The target is the Myb-like domain-containing protein from Methylobacterium.

Target sequence: MTQRGPLYTPEELERAVLMKAKGMRWKEVAEALGRPVESLKMTVSRYRRGFVSTTRLRWREERALIEREVWAGKRPCQIAREQGWNPTNLSDRMIRMGLDLEVRNEIYDHIKRAA

Starting minibinder sequence: MSEKLFRRLVRNISMILKKSLSPEQAKEVIDEFIDMMKSGVSLRKALRHVYKRIREYNPNMSEDDAENVAILLNFLARLMEREEKAEAAQ

Backbone model:
């Protein structure tokens, strides 16, 4: 698998989002960041949808959202549906985070007993 | 009482830490975090301490593993807070 350029950082992607919000064209944003335009467009699009695998800011925000939704009792399929995320990727990420089924079931049981 | 959830969280935090730290170092980091939470240290400060200790023990630990430890510590802290409030209400 060949990766085009260095991994995107959260700061870089946030900057790209702000530049677009101010009306810059993708070519201009790509030039400012030193990134290929097609790679940047795809990565920012996935960042907005919650599927960017490499950015630290996005991961931090996604982790915070996952934490909040799990404490609300939502299961991975529900979270993915509501966020427009790929449910397989979310489930795999949660396992890698250490939120495996055993931990999640104990959290859900805890919430039910407290309600 | 959610002792089973507490133990499972600690076990999973330890498993991630042990990828890069010794079992003794992993236990020390977890115990330091728990002690800081019991002492009223803010979650932000306690997490910063944990990150510093991890980097002291192994500067090559992956950022993914460190961030995954942090999120599980958030879950642990949230559980500890909820149980303290439940005890205070009795």
């Amino acid at each position: 698998m060949t990766q085009r350029g260095p991994l995107y950082t959260p700061e870089e992607l946030e900057r790209a989002v702000l530049m677009k919000a101010k009306g810059m064209r993708w070519k201009e944003v790509a030039e400012a960041l030193g990134r290929p335009v097609e790679s940047l467009k795809m990565t920012v699009s996935r960042y907005r949808r919650g599927f960017v695998s490499t950015t630290r800011l996005r991961w931090r925000e996604e982790r915070a959202l996952i934490e909040r939704e799990v404490w609300a009792g939502k299961r991975p399929c529900q979270i993915a549906r509501e966020q427009g995320w790929n449910p397989t990727n979310l489930s795999d990420r949660m396992i890698r985070m250490g939120l495996d089924l055993e931990v999640r079931n104990e959290i859900y049981d805890h919430i039910k007993r407290a309600a | 009482m959610s002792e089973k959830l507490f133990r499972r969280l600690v076990r999973n935090i330890s498993m991630i830490l042990k990828k890069s730290l010794s079992p003794e170092q992993a236990k020390e980091v977890i115990d330091e975090f728990i002690d800081m939470m019991k002492s009223g240290v803010s979650l932000r400060k306690a997490l910063r301490h944990v990150y510093k200790r991890i980097r002291e023990y192994n500067p090559n630990m992956s950022e993914d593993d460190a961030e995954n430890v942090a999120i599980l510590l958030n879950f642990l802290a949230r559980l500890m807070e909820r149980e303290e409030k439940a005890e205070a209400a009795q």

All structures and binding outcomes here are computed predictions, not measurements.

Problem: In the first round, is M1S predicted to harm or help the complex with the target?

Solution: It is predicted to help, and it is carried forward. At the binder's N-terminal tip, M1 has no stable partner, while S1 grazes target E106 and R113. Elsewhere, binder D64 and R78 gain salt bridges to target R63 and E67, respectively, and binder E67 settles against target R63. The serine's own faint contacts hardly explain the gain.

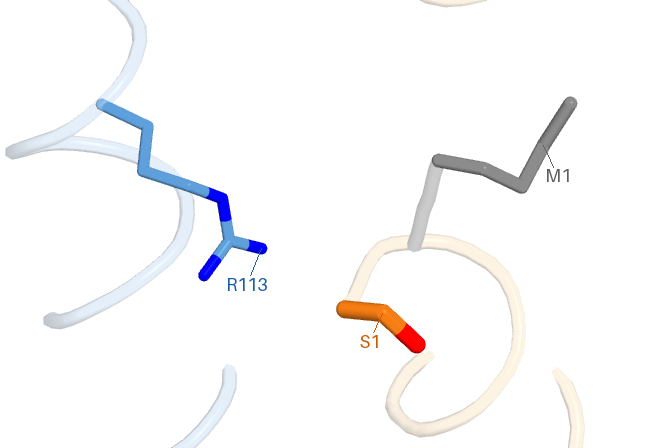
M1S near target R113, with the old binder laid onto the new pose, the old side chain gray, the new one orange and the target's residues blue. Here and below, any dashes link polar atoms that lie close in one sampled model; the text follows the consensus of the predictions, so the two can differ.

Problem: How does the R8S variant compare with the best design so far in predicted affinity?

Solution: The two match closely, so R8 stays. In binder helix 1, arginine forms a salt bridge with target E102, whereas serine hydrogen-bonds to target E106. One polar contact may make up for the other on this acidic patch.

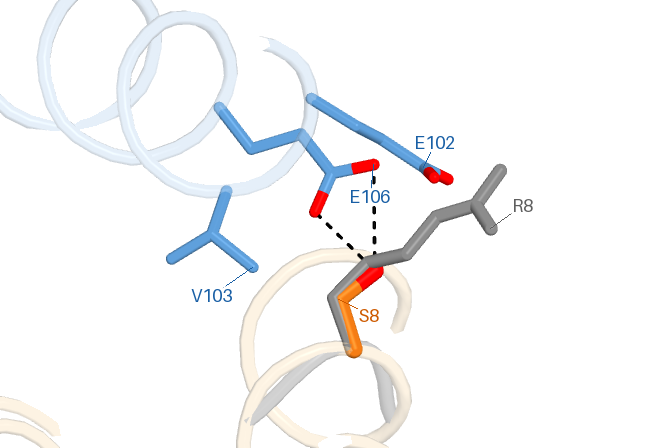
R8S beside target E102, V103 and E106, with the old binder laid onto the new pose.

Problem: We need a binder at least as good as the best design so far. Is L5I expected to clear that bar?

Solution: No, it is predicted to fall far short. L5, in binder helix 1, nestles against target E106, I107 and H110. The isoleucine variant cannot be placed reliably on the target, so its contacts are unknown. Isoleucine is just as hydrophobic but branches nearer the backbone, which suggests that shape matters here.

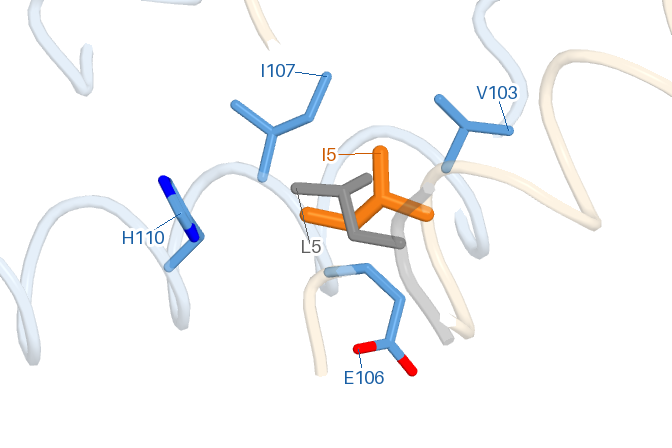
L5I with target V103, E106, I107 and H110.

Problem: Does I71F strengthen or weaken the modelled complex?

Solution: It strengthens the modelled complex, making M1S+I71F the best design so far. In binder helix 4, I71 rests against target R63 and E67. Phenylalanine keeps the R63 contact and reaches target I66, M97 and L99. Binder L9 also meets target V103, although binder E67 lets go of target R63 and binder N74 loses its hydrogen bond to target E67. The larger ring probably fills a hydrophobic hollow well enough to outweigh those losses.

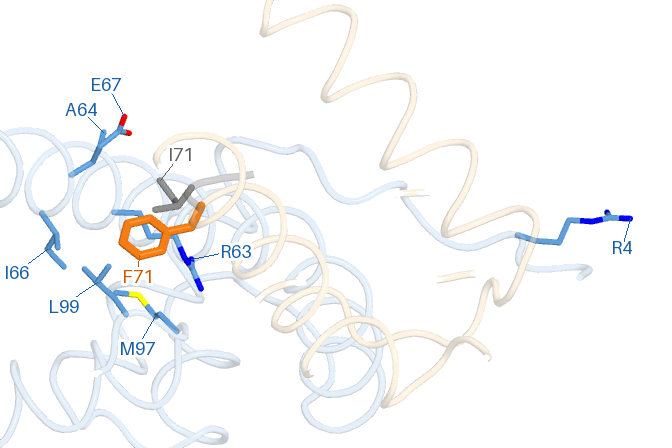
I71F among target residues including R63, I66, E67, M97 and L99.

Problem: Is it true that M15K would leave predicted binding unaffected?

Solution: Yes, essentially, and M15 stays. Neither methionine nor lysine makes a lasting contact with the target from this position in binder helix 1, so the added charge presumably has little to act on.

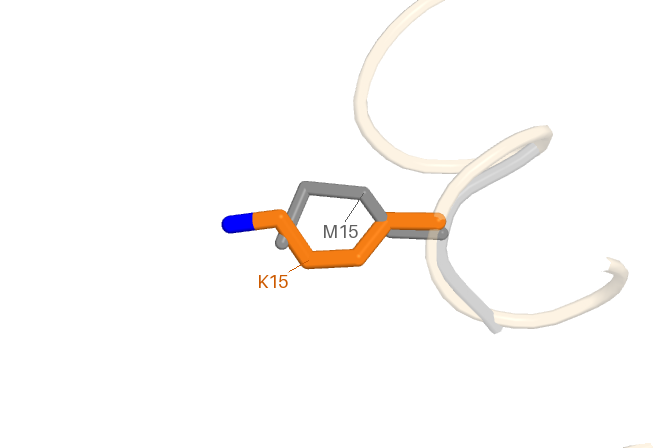
M15K, with no target residue close enough to draw.

Problem: Is L79F harmful or helpful to the computed complex?

Solution: Neither; the prediction is roughly neutral, and L79 stays. In binder helix 4, leucine only brushes target W71 and H110, while phenylalanine lies against both. Aromatic neighbors often suit a ring, yet the fuller contact brings no clear benefit here.

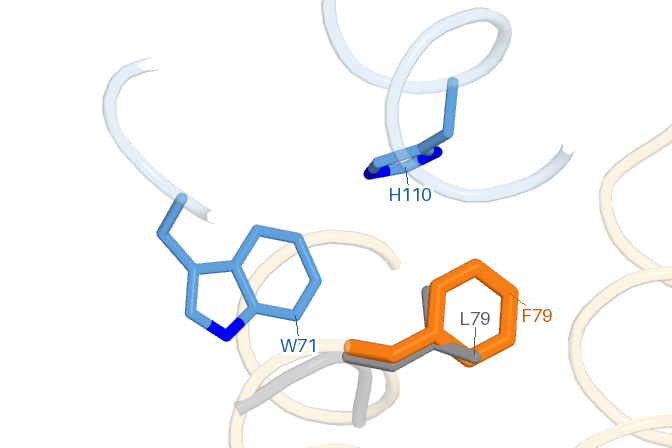
L79F beside target W71 and H110.

Problem: How does the expected affinity of the R44E variant compare with that of the best design so far?

Solution: It is about the same, so R44 stays. The mutation reverses a charge in binder helix 3, but neither side chain engages the target, which is probably why so little changes.

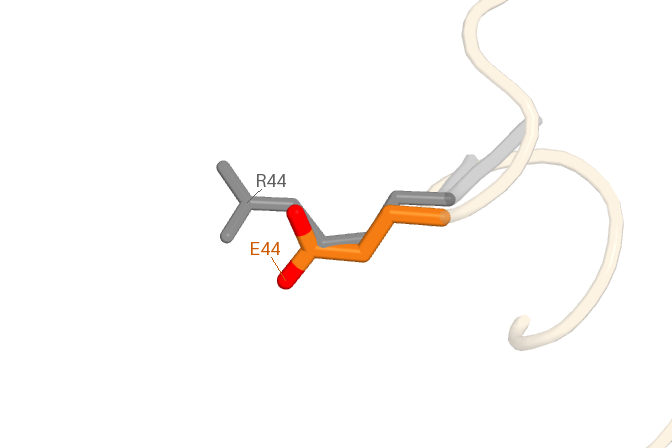
R44E, with no target residue near enough to show.

Problem: Is the F71H variant predicted to be at least as good as the best design so far?

Solution: No, it falls short, and F71 stays. Histidine still touches target R63, adds target A64 and hydrogen-bonds to target E67, but it leaves target I66, M97 and L99. Binder E67 and N74 recover their earlier polar contacts, while binder L9 parts from target V103. Covering the hydrophobic patch appears to be worth more than these polar bonds.

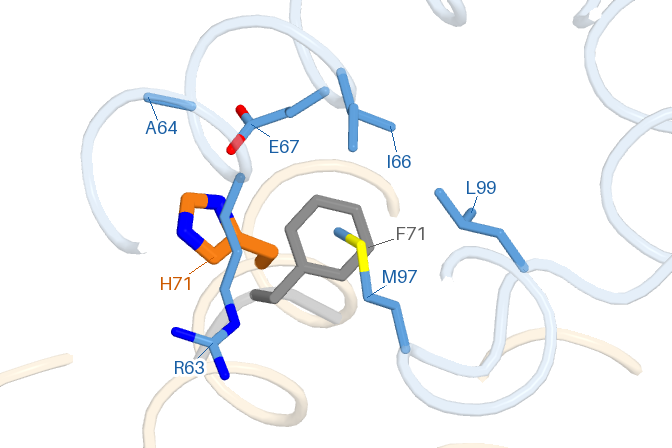
F71H among target R63, A64, I66, E67, M97 and L99.

Problem: Does N68K strengthen or weaken the predicted complex?

Solution: It is predicted to weaken it, so N68 stays. From binder helix 4, asparagine hydrogen-bonds to target R63 and the backbone of target R96, and leans on target M97. Lysine keeps the R96 and M97 contacts but loses the bond to R63. That loss, with a positive charge placed near arginine, may explain the drop, despite new contacts from binder E67 to target R63 and binder L79 to target W71.

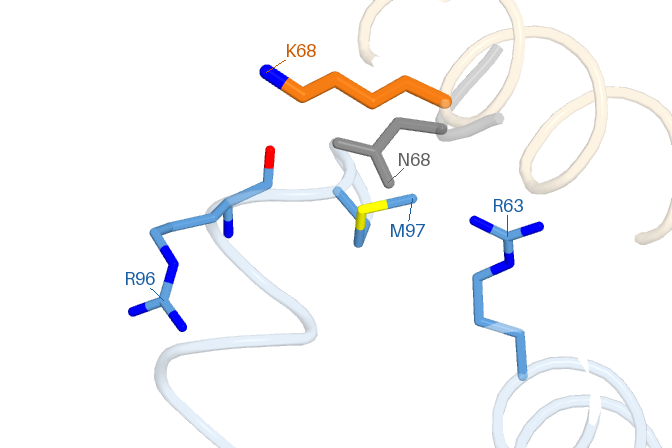
N68K with target R63, R96 and M97.

Problem: Is it true that S1M would make no difference to computed binding?

Solution: Yes, essentially none, and S1 stays. At the binder's tip, serine skims target E106 and R113, and methionine skims only R113. This round undoes M1S without a matching penalty, so serine's advantage is uncertain and may depend on the rest of the design, which now carries F71.

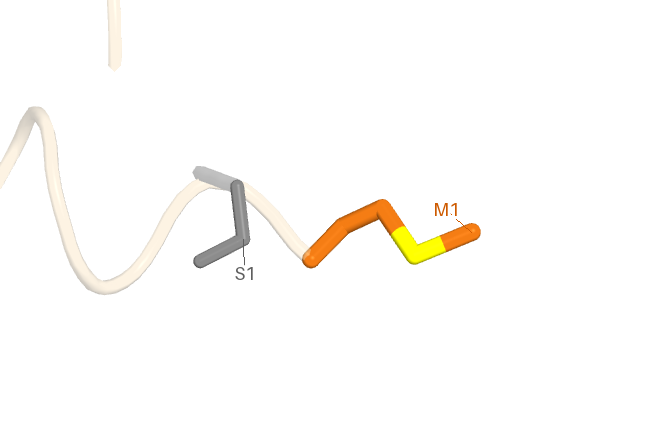
S1M, with the old binder laid onto the new pose and no target residue close enough to draw.

Problem: Is F75Y expected to be harmful or helpful to the complex?

Solution: The prediction is very harmful, and F75 stays. In binder helix 4, phenylalanine sits among target E67, V70, W71, L99 and I107. Tyrosine retains only E67 and W71. Binder L5, F71 and N74 also lose their packing against target H110, I66 and E67, respectively, and new salt bridges elsewhere do not compensate. The added hydroxyl is probably hard to bury in this hydrophobic pocket and displaces the ring.

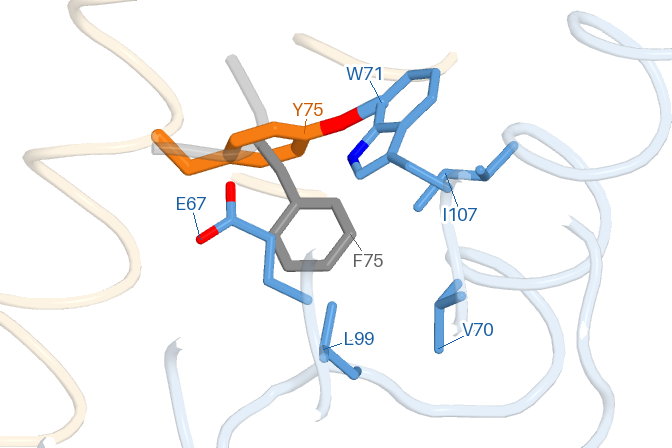
F75Y among target E67, V70, W71, L99 and I107.

Problem: Where does the D64Q variant stand against the best design so far in modelled affinity?

Solution: They are about level, so D64 stays. In binder helix 4, aspartate forms a salt bridge with target R63, which neutral glutamine scarcely reaches. This charge pair appears dispensable.

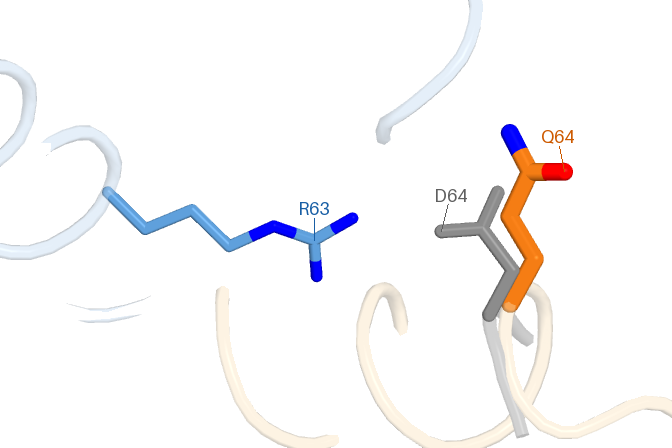
D64Q beside target R63.

Problem: With the best design so far as our bar, is the binder's E67K variant predicted to reach it?

Solution: Yes, it matches it, but without a gain E67 stays. In binder helix 4, glutamate lies against target R60 and forms a salt bridge with it. Lysine instead rests on target W59 and R63, with a backbone hydrogen bond to R63. These contacts may offset the lost bridge, even in such basic surroundings.

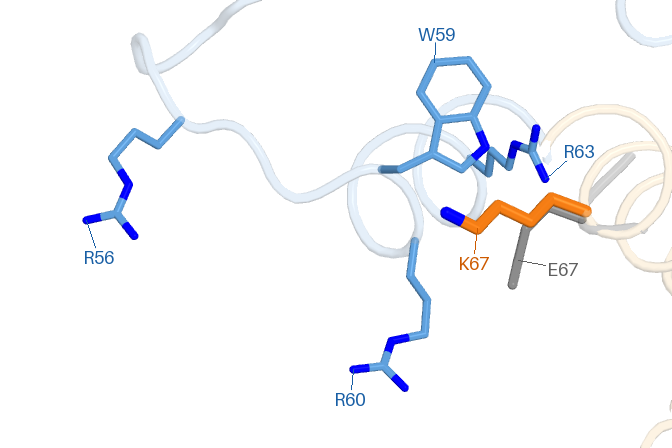
Binder E67K with target R56, W59, R60 and R63.

Problem: Should we expect L5Q to strengthen or weaken the complex?

Solution: It is predicted to weaken it greatly, and L5 stays. Leucine fits against target E106, I107 and H110, while the glutamine variant yields no trustworthy bound arrangement to inspect. Taken with L5I, this suggests that the site needs both leucine's shape and its nonpolar character.

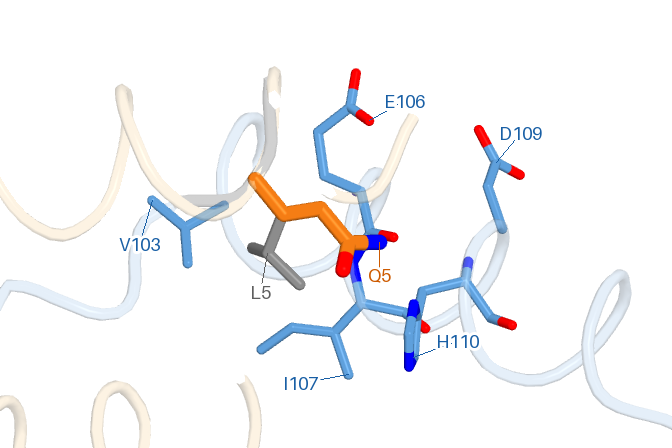
L5Q near target V103, E106, I107, D109 and H110, with the variant laid onto the earlier design's pose.

Problem: Is it true that Y51H would leave modelled binding as it is?

Solution: Yes, more or less, so Y51 stays. From binder helix 3, tyrosine makes only glancing contact with target R60, and the smaller histidine has no steady partner. There seems to be little to lose.

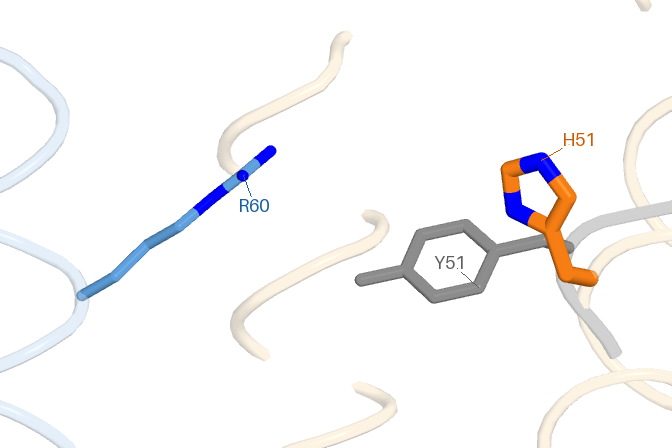
Y51H near target R60.

Problem: Is the binder mutation E67P predicted to harm or help the complex?

Solution: Neither; it comes out roughly neutral, and E67 stays. Proline gives up the packing and salt bridge with target R60 and just grazes target R63. As with lysine, the bridge seems unnecessary. Proline often disrupts helices, but may be tolerated here because it sits toward the start of binder helix 4.

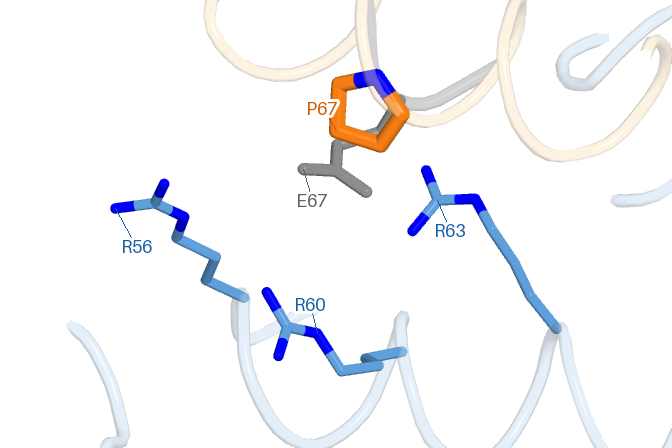
Binder E67P with target R56, R60 and R63.

The best design overall is M1S+I71F, which has a confidently modelled interface and is predicted to bind better than the starting design.

Final sequence: SSEKLFRRLVRNISMILKKSLSPEQAKEVIDEFIDMMKSGVSLRKALRHVYKRIREYNPNMSEDDAENVAFLLNFLARLMEREEKAEAAQ

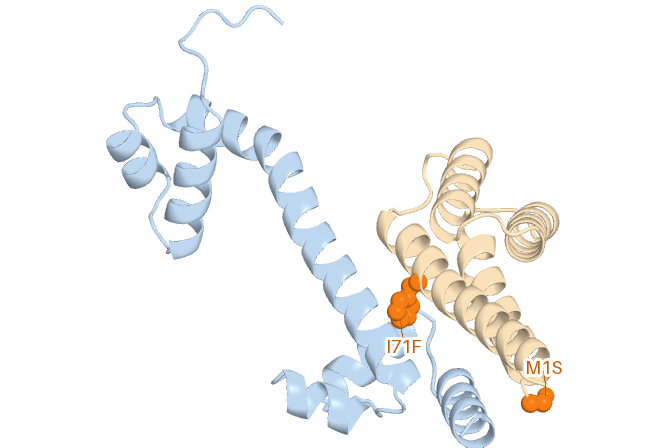
The whole final complex, with the target pale blue, the binder pale orange and the side chains that differ from the start as orange spheres.

What, then, does this target want from a binder? The predictions favor well-fitted hydrophobic side chains on binder helices 1 and 4: leucine at 5 against target E106, I107 and H110, phenylalanine at 71 against target I66, M97 and L99, and phenylalanine at 75 against target V70, W71, L99 and I107. Beside these, they favor asparagine at binder position 68, hydrogen-bonding to target R63 and the R96 backbone.

The predictions tolerate the mutations tried at binder positions 8, 15, 44, 51, 64, 67 and 79, including those that remove a salt bridge, and give mixed support for serine at 1. They argue against histidine at 71 and lysine at 68, and most strongly against isoleucine or glutamine at 5 and tyrosine at 75.